Design review of a minibinder against a DUF3087 domain-containing protein

The surface covered by the binder ran from a largely hydrophobic group of helices, across a set of strands, to loops bearing charged side chains. It belonged to a DUF3087 domain-containing protein from Gammaproteobacteria, and the sequence used may be a single domain of that protein. The binder had 63 residues, arranged as two helices joined by a proline-rich loop. Every structure and binding outcome here came from prediction, and none from measurement.

Target sequence: MKPKSRKSADGTFYIYKDMGMFRATGFVIGLICIAQLAFSYDKADFDLFAWACVSTLCWHLLFLKSRLSVPANDSVLEFKASSLYRIRAVRYQLKDITSVIATRHPIKKEFFQYHVEFENLARVTLGYSRAHKNVRNIAKELAEHIDKPFVDDIKNFFD

Starting binder: NFLFYILIKALSKVFKKAFKYFKEYQKIQEEENKGKPPPPEDQKFFQLMDAMDIALYEFFKSL

Backbone model:
Amino acid sequence: MKPKSRKSADGTFYIYKDMGMFRATGFVIGLICIAQLAFSYDKADFDLFAWACVSTLCWHLLFLKSRLSVPANDSVLEFKASSLYRIRAVRYQLKDITSVIATRHPIKKEFFQYHVEFENLARVTLGYSRAHKNVRNIAKELAEHIDKPFVDDIKNFFD
Amino acid sequence: NFLFYILIKALSKVFKKAFKYFKEYQKIQEEENKGKPPPPEDQKFFQLMDAMDIALYEFFKSL
């Protein structure tokens, strides 16, 4: 559960979400679906509809991807999510962003999040990690790349 | 099909927990954005992915 940053040769900055839990889940489901087909395909109680639904879930989990990018030739922060097809693509204007913020996860204290704050004070969460150093480093790299302040709100959390 | 039954029960438990977290996220976001323009609509998708990922992590940790 650690996002990874990368800068491409053309100057585009990427942050990739760690999809490890989704991949592991898809692998386990896939093995069970294969075993059920192999040992139960000819049985009267084999539910083809349920098998098909679960198998479809498995395929989506195995190919699910999510990334953030800052293109070199455009002043936007881009979010993309896809699996077997594109699910979501969203653009945020860099000019509207005032800061990049690292915080503790509001629901699960063992996790940490990073966000962007906009001029209208709206806050958009971009990602999370179990490792506070990883979240801080990712948020710092993003803030430096888009030339915006980094705010470390993790240290201000008073348990 | 005992193994498949167990799989369906486990998935149901994970989805129930994920929806609980998703609803908590929506509540927190509504409080943070009180009196402000709403964030872009993509936040619901991210919140669902985050909730699902955490629910899966907790399920595998409990094994």
């Amino acid at each position: 559960m650690k996002p990874k940053s990368r800068k491409s040769a053309d100057g585009t900055f990427y942050i990739y979400k760690d999809m490890g839990m989704f991949r592991a889940t898809g692998f386990v489901i896939g093995l069970i679906c294969i075993a059920q087909l192999a040992f139960s395909y000819d049985k009267a109680d084999f539910d083809l509809f349920a098998w098909a639904c679960v198998s479809t879930l498995c395929w989506h989990l195995l190919f699910l991807k999510s990334r953030l990018s800052v293109p070199a030739n455009d002043s936007v922060l881009e979010f993309k999510a896809s699996s077997l097809y594109r699910i979501r693509a969203v653009r945020y204007q860099l000019k509207d962003i005032t800061s990049v913020i690292a915080t503790r996860h509001p629901i699960k204290k063992e996790f940490f999040q990073y966000h962007v704050e906009f001029e209208n004070l709206a806050r958009v969460t971009l990602g999370y990690s179990r490792a506070h150093k990883n979240v801080r480093n990712i948020a710092k790299e993003l803030a430096e790349h888009i030339d915006k302040p980094f705010v470390d709100d993790i240290k201000n959390f008073f348990d | 099909n005992f193994l498949f039954y167990i799989l369906i029960k486990a998935l149901s438990k994970v989805f129930k927990k994920a929806f609980k977290y998703f609803k908590e996220y929506q509540k927190i976001q509504e409080e943070e954005n009180k009196g402000k323009p709403p964030p872009p609509e993509d936040q619901k998708f991210f919140q669902l992915m985050d909730a699902m990922d955490i629910a899966l992590y907790e399920f595998f940790k409990s094994l």

Each candidate was made from, and compared with, the baseline, meaning the best design up to that point. All mutations were in the binder.

Candidate 1. As I read the prediction, proline in place of Leu56 was a loss for binding. In the binder's second helix, the leucine had rested against target Met21, Phe22 and Thr25, whereas proline only grazed Met21 and Thr25. Proline has little reach and lacks the backbone NH that a helix uses for hydrogen bonding, so poorer packing and helix strain were both plausible causes. The baseline stayed.

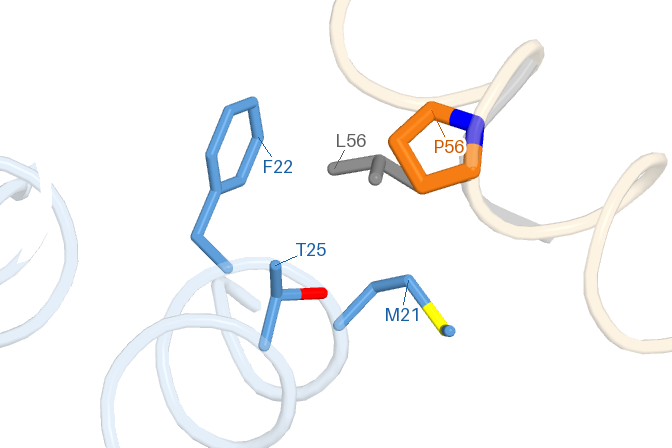
Proline in place of Leu56, with the old side chain gray, the new one orange, and target Met21, Phe22 and Thr25 blue. Each close-up shows one of several predicted models, with close polar atoms joined by dashes; the text follows the consensus of the predictions, so the two can differ.

Candidate 2. With phenylalanine in place of Asn1, tyrosine in place of Phe46 and threonine in place of Asp53, predicted binding was reduced. The binder's first residue lost its hydrogen bond to target Ser40. Tyr46 left target Leu126 for Phe79, Ala81 and Arg88, adding hydrogen bonds to the target backbone. Thr53 still bonded to target Tyr128 but, being uncharged, gave up the salt bridge with Lys17. No single mutation could be blamed, and none was kept.

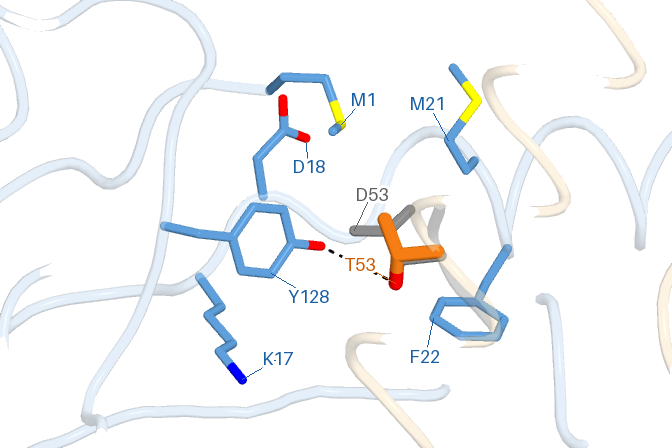
Threonine in place of Asp53, with target Met1, Lys17, Asp18, Met21, Phe22 and Tyr128.

Candidate 3. When the binder took on arginine in place of Lys61, its modelled engagement with the target was preserved. The lysine, late in the second helix, had formed a salt bridge with target Glu110, while arginine lay near the like charge of target Arg130. Elsewhere, binder Asp50 exchanged a hydrogen bond to target Gln113 for a salt bridge with Lys17, perhaps compensating. Lysine was retained.

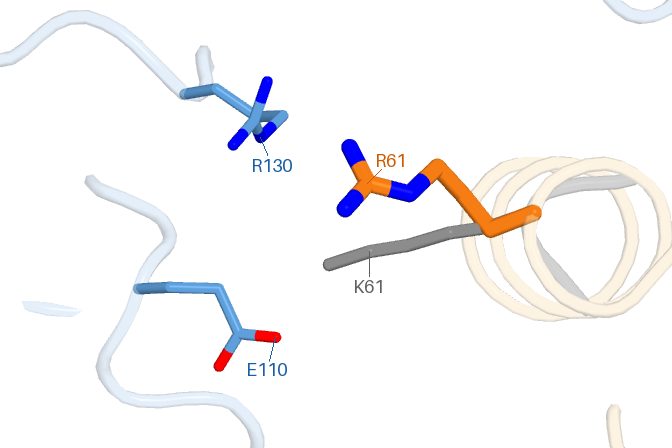
Arginine in place of Lys61, with target Glu110 and Arg130.

Candidate 4. Glutamine in place of Leu11 was examined next, and computed binding was diminished by it. This first-helix leucine had packed against target Ile29, but glutamine merely brushed Ile29 and Leu57. A polar amide probably suited these greasy neighbors poorly, and a wider set of contacts at binder Phe4 did not make up the difference. The mutation was dropped.

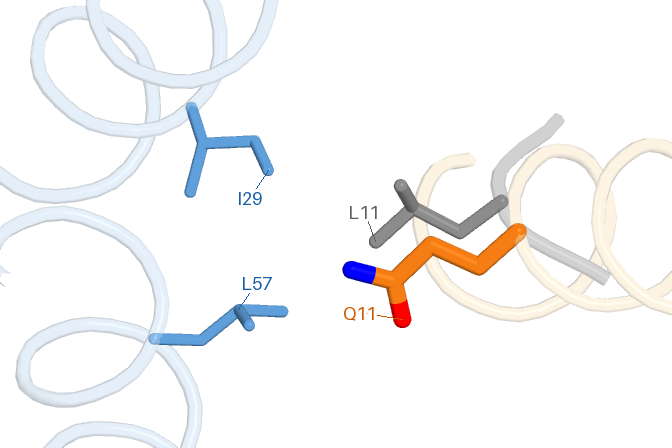
Glutamine in place of Leu11, with target Ile29 and Leu57.

Candidate 5. Applied to the baseline, methionine in place of Phe4 was predicted to be binding-neutral. Near the start of the first helix, the ring had lain against target Gln36, Ala50 and Val54. Methionine kept Gln36 and Val54 and reached Trp51 instead of Ala50, suggesting that hydrophobic bulk mattered more here than aromaticity. With nothing gained, phenylalanine stayed.

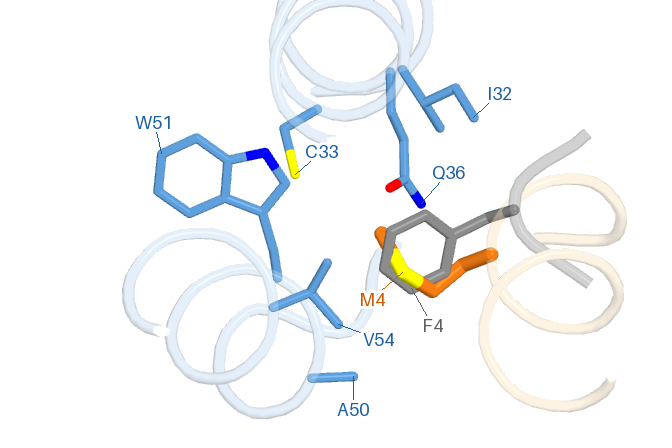
Methionine in place of Phe4, with target Ile32, Cys33, Gln36, Ala50, Trp51 and Val54.

Candidate 6. As I read the prediction, glutamine in place of Met49 was a gain for binding. Midway along the second helix, methionine had leaned on target Lys17. Glutamine instead packed against target Phe22 and hydrogen-bonded to Ser66. The likely advantage was an amide, on a side chain of similar length, that could satisfy the serine hydroxyl. Binder Tyr25 also picked up contacts with target Pro106 and Thr125. This candidate became the baseline.

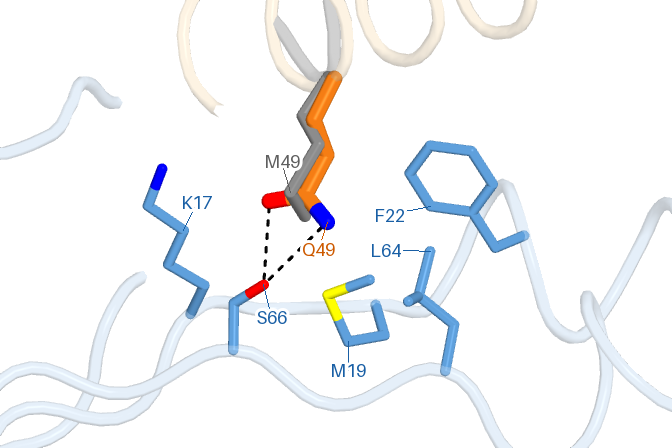
Glutamine in place of Met49, with target Lys17, Met19, Phe22, Leu64 and Ser66.

Candidate 7. With serine in place of Asn1, asparagine in place of Gln29 and serine in place of Pro37, expected binding was enhanced. Binder positions 1 and 29 had little contact before or after. In the connecting loop, Ser37 kept the backbone hydrogen bond to target Ala122 and added one to Asn120, plausibly because serine supplies the NH that proline lacks. Salt bridges also appeared from binder Glu32 to target Arg123 and from binder Lys36 to target Glu117. The credit could not be divided, and all three mutations were carried forward.

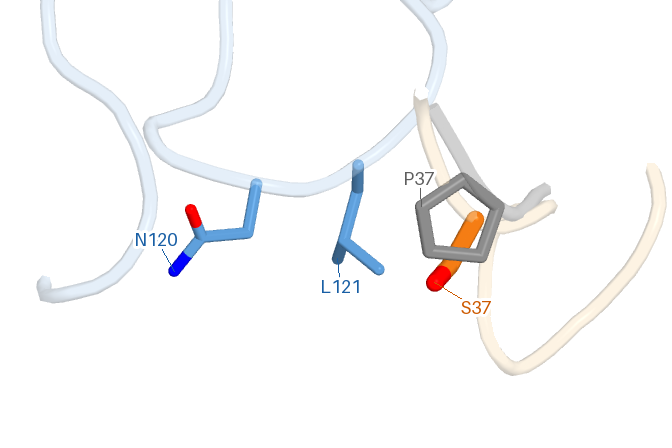
Serine in place of Pro37, with target Asn120 and Leu121.

Candidate 8. When the binder took on leucine in place of Asp42, glutamate in place of Asp50 and phenylalanine in place of Tyr57, its predicted engagement was severely impaired. The complex could not be modelled reliably, so the new contacts were unknown. Along the second helix, Asp42 had skimmed target Arg88, Val90 and Tyr92, Asp50 had paired with target Lys17, and Tyr57 had packed broadly while hydrogen-bonding to target Arg130. The cause was unresolved, and the baseline stayed.

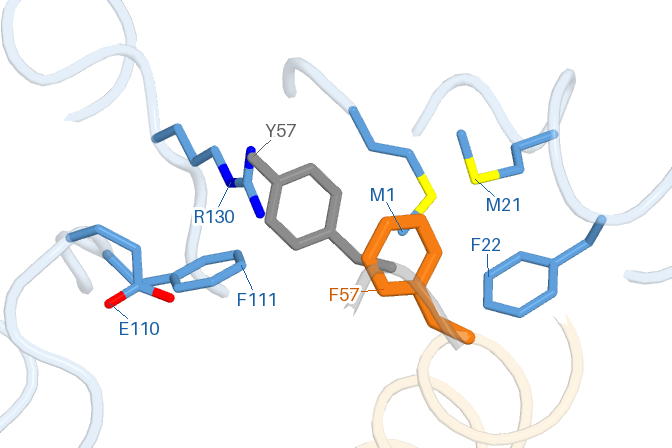
Phenylalanine in place of Tyr57, with target Met1, Met21, Phe22, Glu110, Phe111 and Arg130.

Candidate 9. Leucine in place of Pro38, arginine in place of Pro40, isoleucine in place of Glu41 and proline in place of Leu56 were examined together, and computed binding was sharply diminished. No trustworthy placement of the binder emerged. The loop prolines had lain near target Leu121, and Glu41 against target Val90. Proline at binder position 56 had already hurt alone, and removing prolines may also have loosened the loop. All four were discarded.

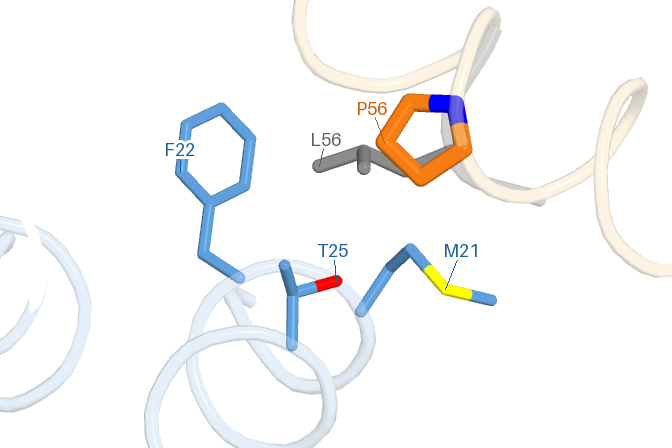
Proline in place of Leu56, with target Met21, Phe22 and Thr25.

Candidate 10. Applied to the baseline, aspartate in place of Tyr21, leucine in place of Tyr25, methionine in place of Gln49 and glycine in place of Asp53 strongly disfavored predicted binding. The binder shifted on the target. Asp21 scarcely reached target Lys108, and Leu25 could not keep the tyrosine's hydrogen bonds to target Gln113 and Thr125. Met49 and Gly53 made no lasting contact, giving up bonds to target Ser66 and Tyr128. Losing polar anchors on both helices at once may have caused the shift. The set was rejected.

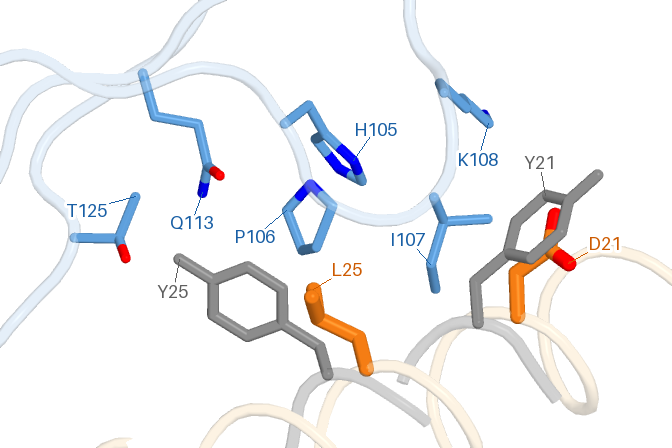
Leucine in place of Tyr25 and aspartate in place of Tyr21, with target His105, Pro106, Ile107, Lys108, Gln113 and Thr125.

Candidate 11. As I read the prediction, aspartate in place of Tyr21, on its own, was a non-event for binding. The first-helix tyrosine had packed against and hydrogen-bonded to target Lys108, and aspartate formed a salt bridge with the same lysine. Either partner apparently served, so this mutation alone did not explain candidate 10. Tyrosine remained.

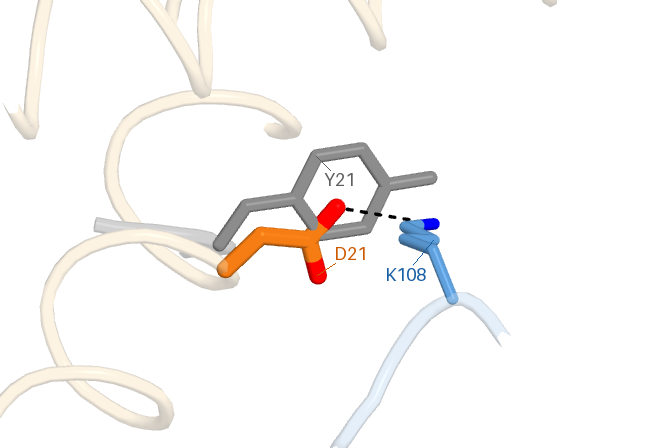
Aspartate in place of Tyr21, with target Lys108.

Candidate 12. With glutamate in place of Ser37, lysine in place of Glu41, aspartate in place of Gln47 and glycine in place of Asp53, modelled binding was enhanced. Glu37 kept the backbone bonds to target Asn120 and Ala122. Lys41 let go of target Val90 and Tyr92, Asp47 just reached target Thr125, and Gly53 lost the hydrogen bond to target Tyr128. These contacts did not explain the gain, although new ones from binder Asn29 to target Arg123 and binder Tyr25 to target Thr125 hinted at better seating of the first helix. All four mutations entered the baseline.

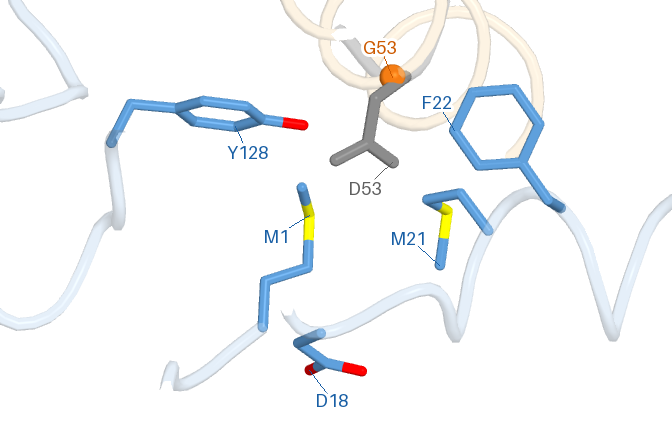
Glycine in place of Asp53, with target Met1, Asp18, Met21, Phe22 and Tyr128.

Candidate 13. When the binder took on leucine in place of Tyr25, its engagement was predicted to be preserved. The tyrosine had packed against target Pro106, Ile107, Gln113 and Thr125, hydrogen-bonding to the last two, while leucine held only Pro106. The contacts did not account for this tolerance, but the tyrosine's many interactions were evidently dispensable in this baseline. Leucine brought no benefit and was not adopted.

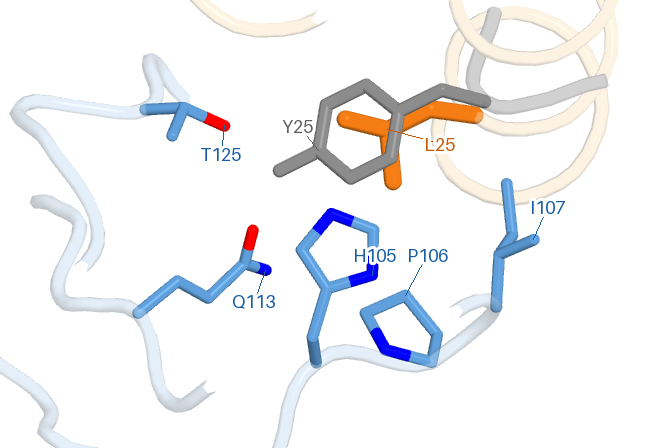
Leucine in place of Tyr25, with target His105, Pro106, Ile107, Gln113 and Thr125.

Candidate 14. Leucine in place of Glu24 was examined, and expected binding was essentially unaffected. From the first helix, glutamate had only grazed target Ile107, whereas leucine packed against it. The chemistry matched better, but a small patch at the edge of the interface probably offered little to gain. The baseline stayed.

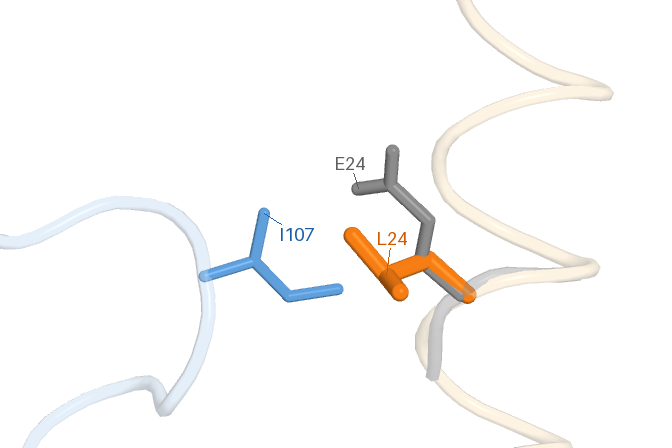
Leucine in place of Glu24, with target Ile107.

Candidate 15. Applied to the baseline, histidine in place of Ser1, lysine in place of Leu7, phenylalanine in place of Tyr25 and isoleucine in place of Leu56 disfavored predicted binding. His1 lost the hydrogen bond to target Gln36, and Phe25 those to target Gln113 and Thr125. Lys7 kept target Ile32 but lost Ile29, and Ile56 lost target Thr25. Since binder position 25 had tolerated leucine, I suspected the charged Lys7 among hydrophobic neighbors or the beta-branched Ile56, though neither was tested alone. None was kept.

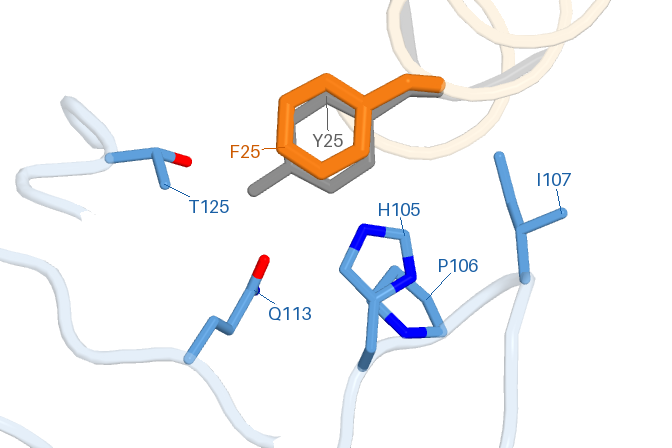
Phenylalanine in place of Tyr25, with target His105, Pro106, Ile107, Gln113 and Thr125.

Candidate 16. As I read the prediction, glycine in place of Leu3, valine in place of Glu24, alanine in place of Lys36 and phenylalanine in place of Tyr57 together made a loss for binding. Gly3 gave up only light contact, and Val24 packed against target Ile107. In the loop, Ala36 lost the salt bridge to target Glu117 and the hydrogen bond to the Phe118 backbone. Phe57 kept the ring's packing but, lacking a hydroxyl, no longer bonded to target Glu110 and Arg130. Either polar loss could have mattered, and the baseline stayed.

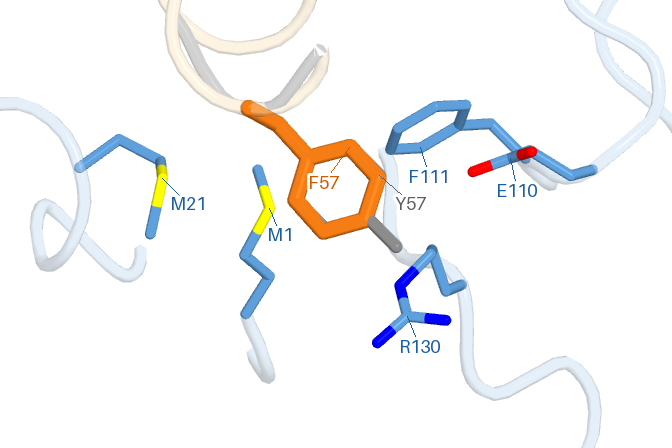
Phenylalanine in place of Tyr57, with target Met1, Met21, Glu110, Phe111 and Arg130.

Candidate 17. With tyrosine in place of Ile28, lysine in place of Phe46 and tyrosine in place of Gln49, computed binding was greatly reduced. Tyr28 kept target Pro106 but lost Ile107. Phe46 had nestled among target Phe79, Lys80, Ala81, Arg88 and Val90, and lysine abandoned most of that site, bonding to the target backbone but bringing its charge near target Lys17. Tyr49 exchanged the bond to target Ser66 for one to His60. Lys46 seemed the likeliest problem, though it was not isolated. The set was dropped.

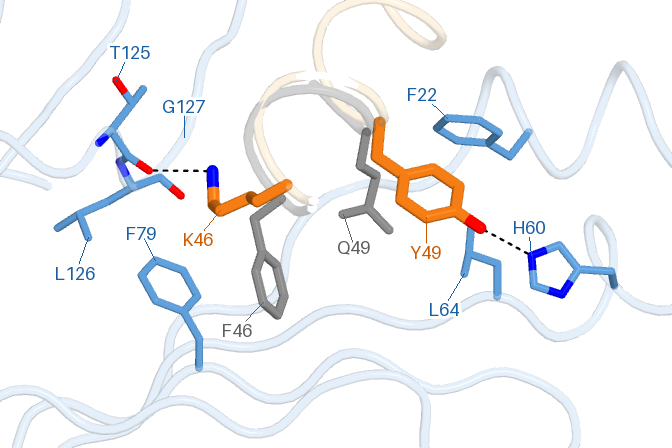
Lysine in place of Phe46 and tyrosine in place of Gln49, with target Phe22, His60, Leu64, Phe79, Thr125, Leu126 and Gly127.

Candidate 18. When the binder took on alanine in place of Asn33, glutamine in place of Glu37 and glutamate in place of Tyr57, its predicted engagement was preserved. Ala33 still met target Ala122 but lost a hydrogen bond to the Arg123 backbone, and Gln37 kept the loop's backbone pairing. Glu57 still packed against target Met21 and Phe111 and formed a salt bridge with Arg130, which may have stood in for the tyrosine's hydrogen bonds. The baseline was unchanged.

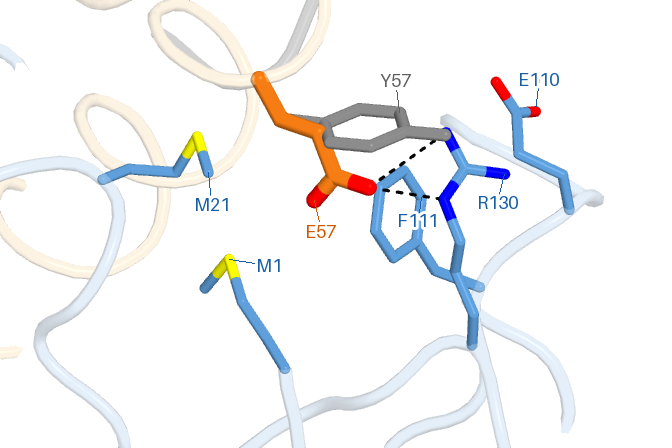
Glutamate in place of Tyr57, with target Met1, Met21, Glu110, Phe111 and Arg130.

The best design overall was candidate 12, which was predicted to bind far better than the start and had a confidently modelled interface. It differed from the starting binder at Ser1, Asn29, Glu37, Lys41, Asp47, Gln49 and Gly53.

Final binder: SFLFYILIKALSKVFKKAFKYFKEYQKINEEENKGKEPPPKDQKFFDLQDAMGIALYEFFKSL

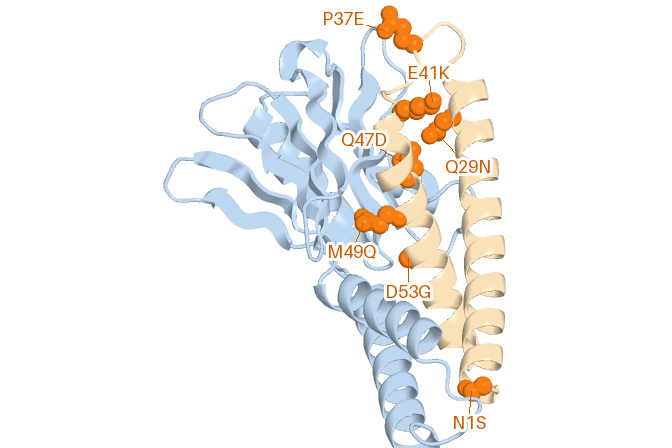
The whole final complex, with the target pale blue, the binder pale orange, and side chains that differ from the start as orange spheres.

Against the target's helices, the predictions favored hydrophobic side chains: phenylalanine or methionine at binder position 4, leucine at 11 near target Ile29, and leucine at 56 against target Met21, Phe22 and Thr25. Grouped mutations also supported keeping binder Leu7 and, on the target's strands, binder Phe46.

Among polar contacts, the clearest predicted preference was glutamine at binder position 49, reaching target Ser66. Less directly, the predictions favored a free backbone NH at binder position 37 for pairing with the target loop at Asn120, lysine at 36 facing target Glu117, and tyrosine or glutamate at 57 facing target Arg130. Binder positions 21, 24, 25 and 61 each tolerated a lone substitution.

The predictions argued against proline at binder position 56 and glutamine at 11. More tentatively, they disfavored lysine at 7 or 46, phenylalanine at 57, and removing several polar anchors at once.